# Mutating an antibody Fv against an addiction module antidote protein

A phenylalanine sits between an aspartate and an isoleucine in a loop near the N-terminus of the target, the addiction module antidote protein of *Anaerobiospirillum thomasii*. That loop and the neighbouring helices form the site for an antibody Fv.

Target sequence: MPWPTRPSIDFINIDEDCICLLNDALKTKDLKYVLTTLCVLARYKGMSKIAKESNTNRAHLYKILSENGNPSAKKLMQIMDVLGIELSATLKKHNNLKAI

Starting design: VH: DVQLQESGPSLVKPSQTLSLTCSVTGDSISSNQNSWIRKFPGNRLEYMGFVNSKGKTRYNPSLKSRISITRDTSKNQYYLDLNSVTTEDTATYYCANQDLAYWGQGTLVTVSA VL: DIVLTQSPATLSVTPGNSVSLSCRASQSIFMFLHWYQQKSHESPRLLIKYISRRESGIPSRFSGSGSGTDFTLSINSVETEDFGMYFCQQFLTDNPTFGGGTKLEIK

The two are predicted to dock like this:
């Protein structure tokens, strides 16, 4: 398939669902899920606006947030910051860093 | 608080237009995505389409030549028109709002000569 | 269109036992899957959003899991009120589709 699938924004319920979707995507450890979710968030908030605020253009933003995208961690953090998302870390339920 | 109610004829002849109304209370259709779904005999569900808060419509491709979804925000109602029906359009028709969390009770429409 | 295949078509269970209902997608739908219950003579009821997130008022005996193309609805200790049809639904695209349903009935 030459085009990445663009998820519909018509069936996503706004601010309440967006963060839980991103958290679920991050737990998968699969970049495709994370990028797909960020694309939904960026489209909902305005793709042209998010692109401008992250120093890029709309077409490029779609490309890097596609399921075949591979943005640098720096670019990913910039996009999340523009979307108003703060990351935090928690230990896995049975994980203890001292024991490592 | 949010209630949706389908109304319209229960019997429609082949080749006619099926017309249904969804009446909404407890919320505004101007703030929602307003959907139609149908359930065929044998329990198959089909999403038919929506009219959203901006008045934009989107239709199931299999129906796009025959379907129209419209609204009247002053009455807080939205409508389904399905043209050129056949017996294969016999189904229970539901209206539903955003995320399909709130559904009407459904109305059975039989298409028969 | 994205096809959702539910199995089994019918599942007979004695109340108190646990069951699992399968939904398989023809392509990855990521996390964009909902589960619905429909009891006889009632409208569909949203149970679970986004694979595993129970809707408000849904008992904790209902849980969802899976990813990508393979999804499961689990009901621990089925109660008599749980009998009816269960549907999965994808909403990845602008043409949402439903699975064919699983009928949960008393054994």

All structures and binding effects here, however plausible, are computed rather than measured. Binder residues carry H: for the heavy chain or L: for the light chain, and target residues have no prefix. Numbering runs sequentially along each chain. Each candidate is made from, and compared with, the best design so far.

## F to V at position L:91

The prediction for F to V at position L:91 is impaired binding, so the mutation is dropped. In CDR-L3, L:F91 lies against F11 and I12 of the target loop. Valine is hydrophobic too, but may be too short to reach them. The candidate has no reliable pose in which to check this.

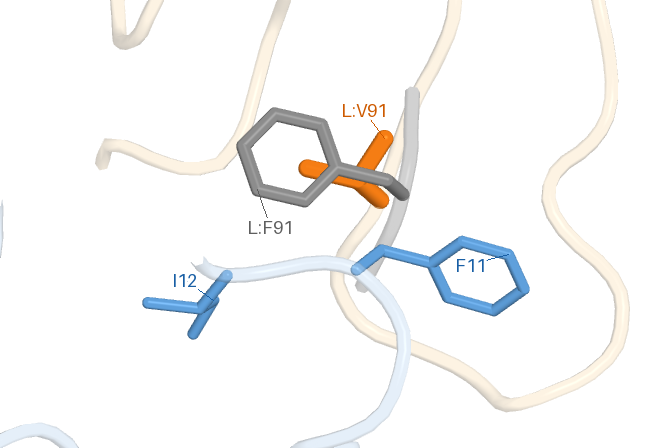
F to V at position L:91, with the old side chain gray, the new one orange and target residues F11 and I12 blue. Dashes in these pictures mark polar contacts in a single prediction; the discussion ignores those that don't recur across predictions.

## Y to W at position L:50

Y to W at position L:50 seems to diminish predicted affinity sharply, and tyrosine stays. L:Y50, in CDR-L2, hydrogen-bonds to D17 and rests against D17 and L21 on a helix. Tryptophan is bulkier and lacks the hydroxyl. Either difference could matter, but the new complex is too uncertain to tell.

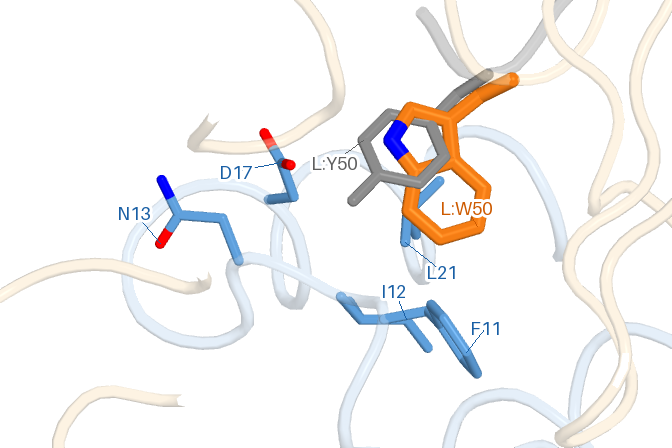
Y to W at position L:50, with target residues I12, N13, D17 and L21.

## D to N at position H:99

In the modelled complex, D to N at position H:99 is an affinity-enhancing change, and it is carried forward. H:D99, in CDR-H3, holds a negative charge near the equally negative D17. Asparagine is similar in size but neutral, and only grazes the loop from D10 to N13. The gain therefore probably comes from relieving repulsion.

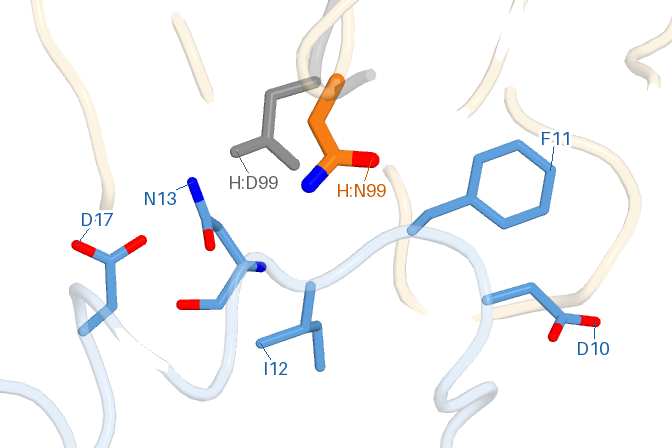
D to N at position H:99, with target residues D10 to N13 and D17.

## Y to M at position L:50

Y to M at position L:50 gives a much worse predicted binder and is discarded. Flexible, nonpolar methionine could in principle meet L21, but it offers neither a flat ring nor a hydroxyl for D17. No trustworthy pose emerges, so its contacts are unknown.

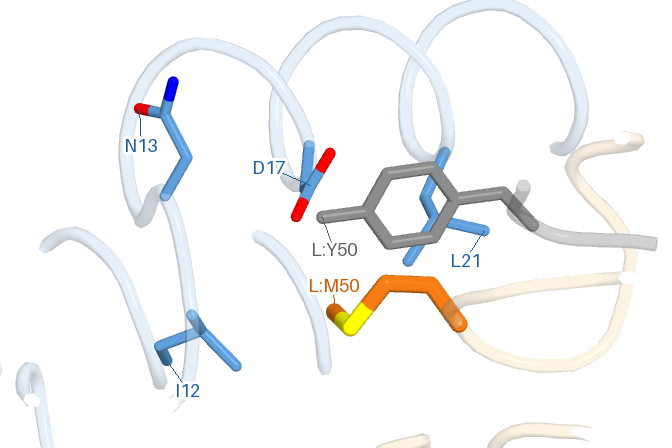
Y to M at position L:50, with target residues I12, N13, D17 and L21.

## K to V at position H:56

Model output for K to V at position H:56 shows impaired binding, so lysine stays. In the best design so far, H:K56 of CDR-H2 forms a salt bridge with D10. Short, uncharged valine makes no lasting contact with the target. Losing the charge plausibly outweighs a new contact between L:L92 and T5.

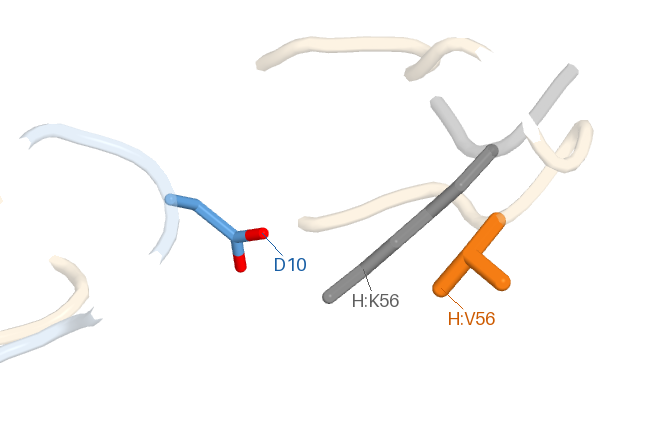
K to V at position H:56, with target residue D10.

## F to K at position L:32

F to K at position L:32 appears to diminish computed affinity greatly and is rejected. L:F32, in CDR-L1, spans P7 and I12 in the loop and T36 on a helix. The lysine candidate cannot be placed with confidence, but burying a charge in this largely nonpolar patch is likely to be costly.

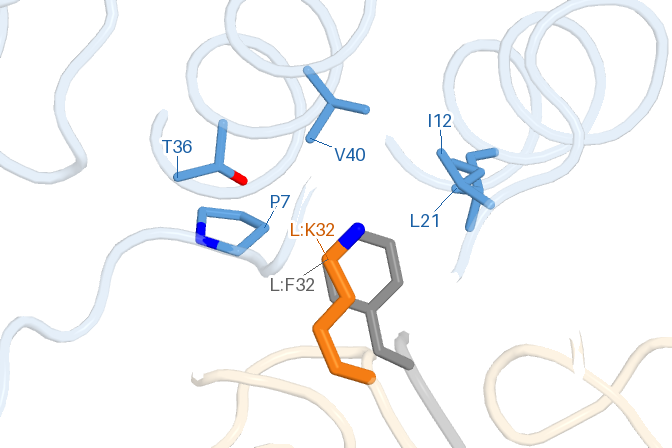
F to K at position L:32, with target residues P7, I12, T36 and V40.

## N to Y at position H:99

N to Y at position H:99 is predicted to be an affinity-enhancing change, and it joins the best design so far. Where asparagine only brushes the loop, tyrosine settles against F11, I12 and N13. H:R58 also gains contact with F11. The larger ring probably fills spare room while keeping the position neutral.

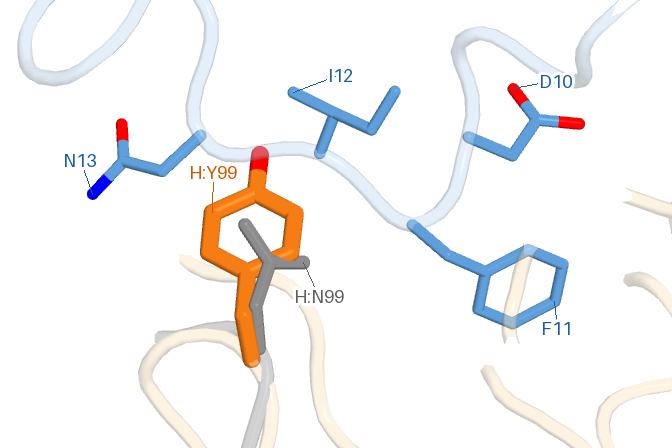
N to Y at position H:99, with target residues D10, F11, I12 and N13.

## Y to V at position L:50

Y to V at position L:50 yields a far worse binder in the model and is set aside. Valine touches I12 and gives up D17 and L21. The heavy chain's contacts shift too: H:Q33 and H:Y99 gain packing with D10, and H:L100 with F11, but H:F50 leaves F11, and H:K56 and H:R58 lose their salt bridges to D10. This suggests that L:Y50 helps position the whole Fv.

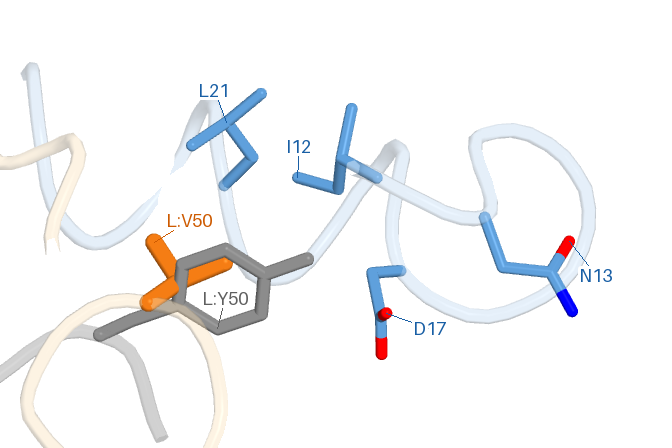
Y to V at position L:50, with target residues I12, N13, D17 and L21.

## L to F at position H:100 and L to Y at position L:92

For L to F at position H:100 together with L to Y at position L:92, the prediction is improved binding, and both are carried forward. In CDR-H3, H:F100 reaches F11, whereas leucine has no stable target contact. In CDR-L3, L:Y92 keeps leucine's contact with P7 and its backbone hydrogen bond to S8, and also lies against R6.

Elsewhere, H:Q98 gains a hydrogen bond to the D10 backbone, L:Q27 gains one to R6, and L:F32 regains contact with P7. The H:K56 salt bridge to D10 and the H:R58 contact with F11 disappear. The rings plausibly cover more of the loop, but neither mutation can be credited alone.

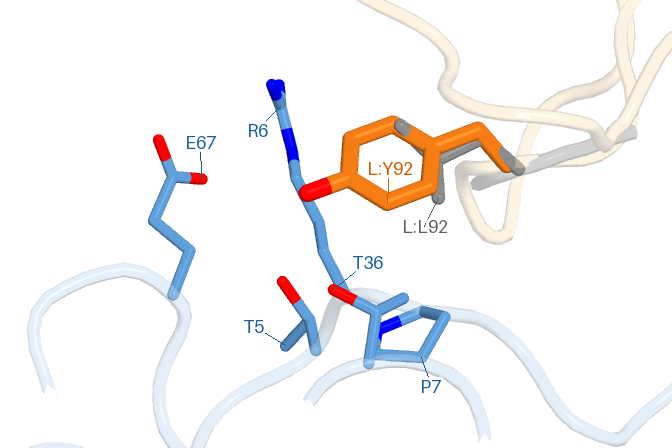
L to Y at position L:92, with target residues T5, R6 and P7.

## Q to N at position H:98

Q to N at position H:98 seems to leave predicted affinity intact and is not adopted. The shorter amide in CDR-H3 gives up its packing and hydrogen bond with D10 and bonds to N13 instead. H:K56 regains its salt bridge and H:R58 its contact with F11, while L:F32 loses V40. These exchanges may roughly cancel.

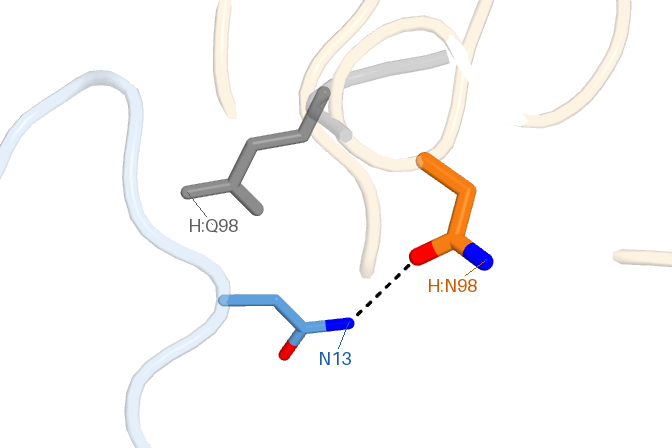
Q to N at position H:98, with target residue N13 and the old binder laid onto the new pose.

## F to L at position L:30

In the computed complex, F to L at position L:30 is an affinity-neutral change, so phenylalanine stays. Both side chains at this CDR-L1 position touch K32, Y33, T36 and E67, although with leucine L:F32 loses V40. A sizeable hydrophobic group apparently suffices here, aromatic or not.

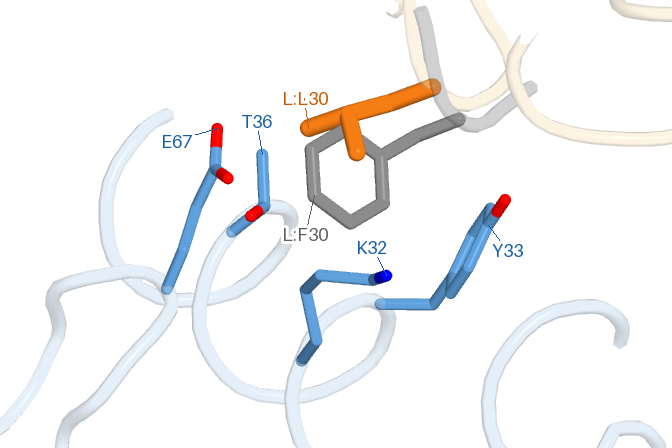
F to L at position L:30, with target residues K32, Y33, T36 and E67.

## F to N at position H:50

F to N at position H:50 brings no real change in predicted binding and is not kept. H:F50, in CDR-H2, rests against D10 and F11, whereas asparagine only skims F11. The contacts do not explain why losing this packing costs so little.

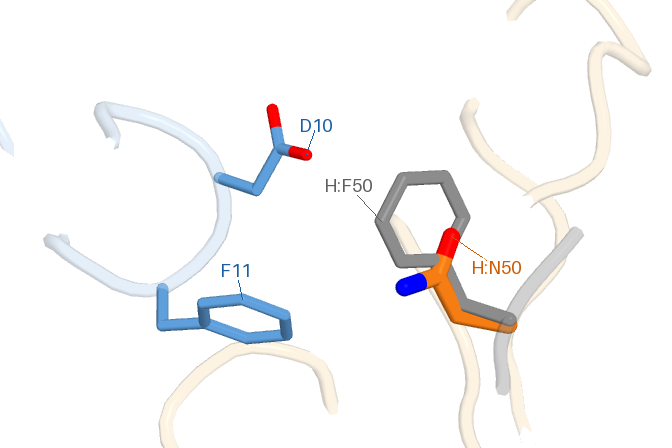
F to N at position H:50, with target residues D10 and F11.

## Y to I at position L:50

Model output for Y to I at position L:50 indicates impaired binding, and tyrosine is retained. Isoleucine touches I12 and D17, but misses L21 and has no side-chain hydrogen bond to offer. H:K56 bridges to D10, L:M31 meets L21 and L:S67 meets Y33. However, L:F32 leaves I12, and the hydrogen bonds from H:Q98 and L:Q27 are lost. Taken with tryptophan, methionine and valine, this suggests that the site suits tyrosine's particular combination of ring and hydroxyl.

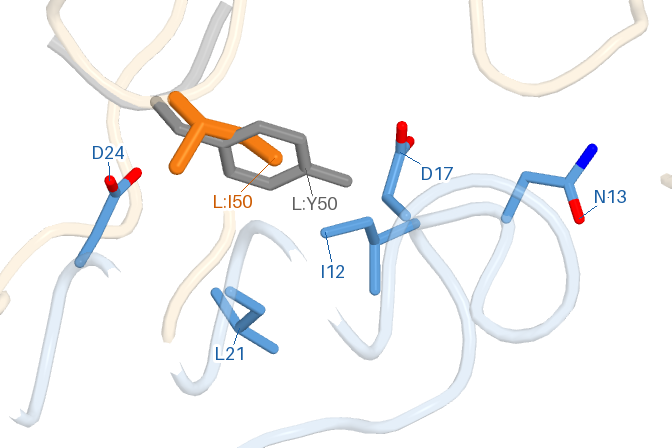
Y to I at position L:50, with target residues I12, D17, L21 and D24.

## F to R at position L:30

F to R at position L:30 appears to diminish modelled affinity and is dropped. Arginine still touches Y33, T36 and E67, adding a hydrogen bond to T36 and a salt bridge with E67, but it leaves K32. L:M31 gains T36, while L:Q27 and L:Y92 lose R6 and L:F32 loses V40. The new polar bonds may not repay those losses and the cost of stripping water from a charge.

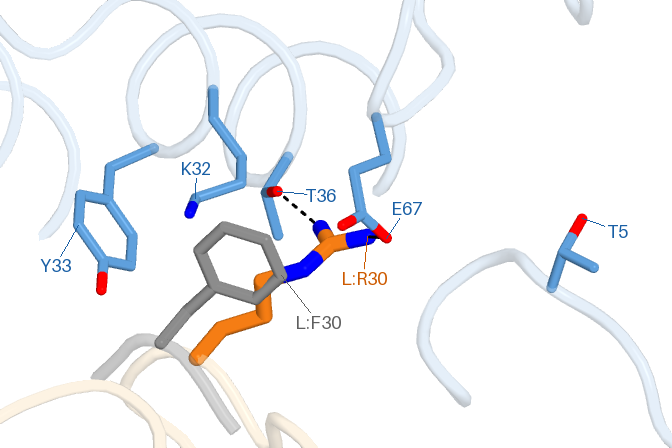
F to R at position L:30, with target residues K32, Y33, T36 and E67.

## P to G at position L:96

P to G at position L:96 is expected to be an affinity-reducing change, so proline remains. Its ring, in CDR-L3, sits against F11, which glycine hardly reaches. The hydrogen bonds from H:Q98 to D10 and L:Q27 to R6 also go, as does the L:F30 contact with T36. Proline probably supplies both nonpolar surface and loop rigidity.

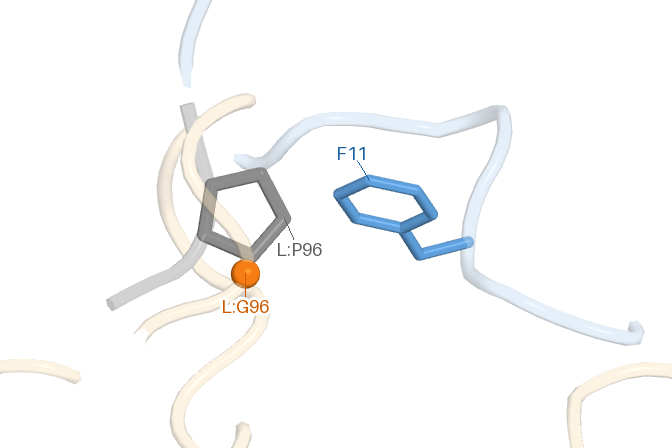
P to G at position L:96, with target residue F11.

## D to S at position L:94

D to S at position L:94 produces essentially no change in computed binding and is not taken up. L:D94, in CDR-L3, hydrogen-bonds to S8 but sits near the like charge of D10. Serine removes that charge and bonds to D10 instead. Any relief may be offset by losing the bond to S8.

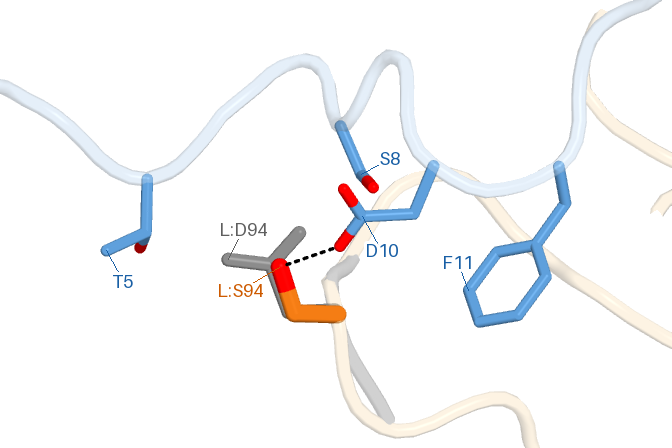
D to S at position L:94, with target residues S8, D10 and F11.

## Q to K at position H:98

The prediction for Q to K at position H:98 is roughly unaltered binding, and glutamine stays. Lysine abandons D10 and makes only glancing contact with E16. As with asparagine, H:K56 recovers D10 and H:R58 recovers F11, while L:F32 loses V40. Other residues seem able to compensate for changes here.

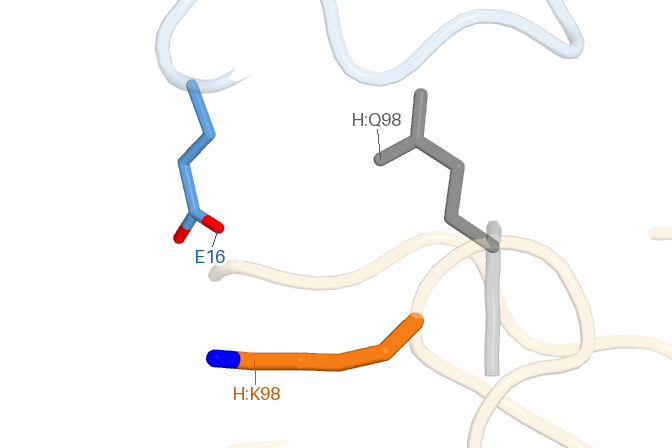
Q to K at position H:98, with target residue E16 and the old binder laid onto the new pose.

## The resulting design

The best design overall carries D to Y at position H:99 (by way of asparagine), L to F at position H:100 and L to Y at position L:92. It is predicted to bind far better than the starting design, and its interface is modelled with confidence.

Final design: VH: DVQLQESGPSLVKPSQTLSLTCSVTGDSISSNQNSWIRKFPGNRLEYMGFVNSKGKTRYNPSLKSRISITRDTSKNQYYLDLNSVTTEDTATYYCANQYFAYWGQGTLVTVSA VL: DIVLTQSPATLSVTPGNSVSLSCRASQSIFMFLHWYQQKSHESPRLLIKYISRRESGIPSRFSGSGSGTDFTLSINSVETEDFGMYFCQQFYTDNPTFGGGTKLEIK

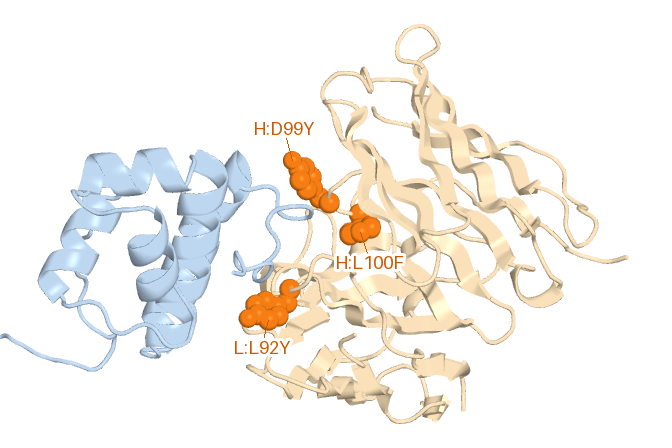
The whole final complex, with the target pale blue, the binder pale orange and the changed side chains H:Y99, H:F100 and L:Y92 as orange spheres.

## What this target wants from a binder

The predictions favor rings along the target loop from R6 to N13. L:F91, L:P96 and H:F100 gather around F11, H:Y99 covers I12 and N13, and L:Y92 lies along R6 and P7, although H:F100 and L:Y92 are supported only as a pair. Toward the helices, they favor phenylalanine at L:32, a hydrophobic side chain at L:30 and especially tyrosine at L:50, which meets both D17 and L21. Basic H:R58, L:K49 and L:R53 pair with D10, D17 and D24 respectively, though no candidate tests them.

The predictions argue against an acid at H:99, a positive charge at L:30 or L:32, and small replacements at L:91, L:96 or H:56. Positions H:50, H:98 and L:94 tolerate the mutations tried, and a new hydrogen bond or salt bridge does not by itself ensure better predicted binding.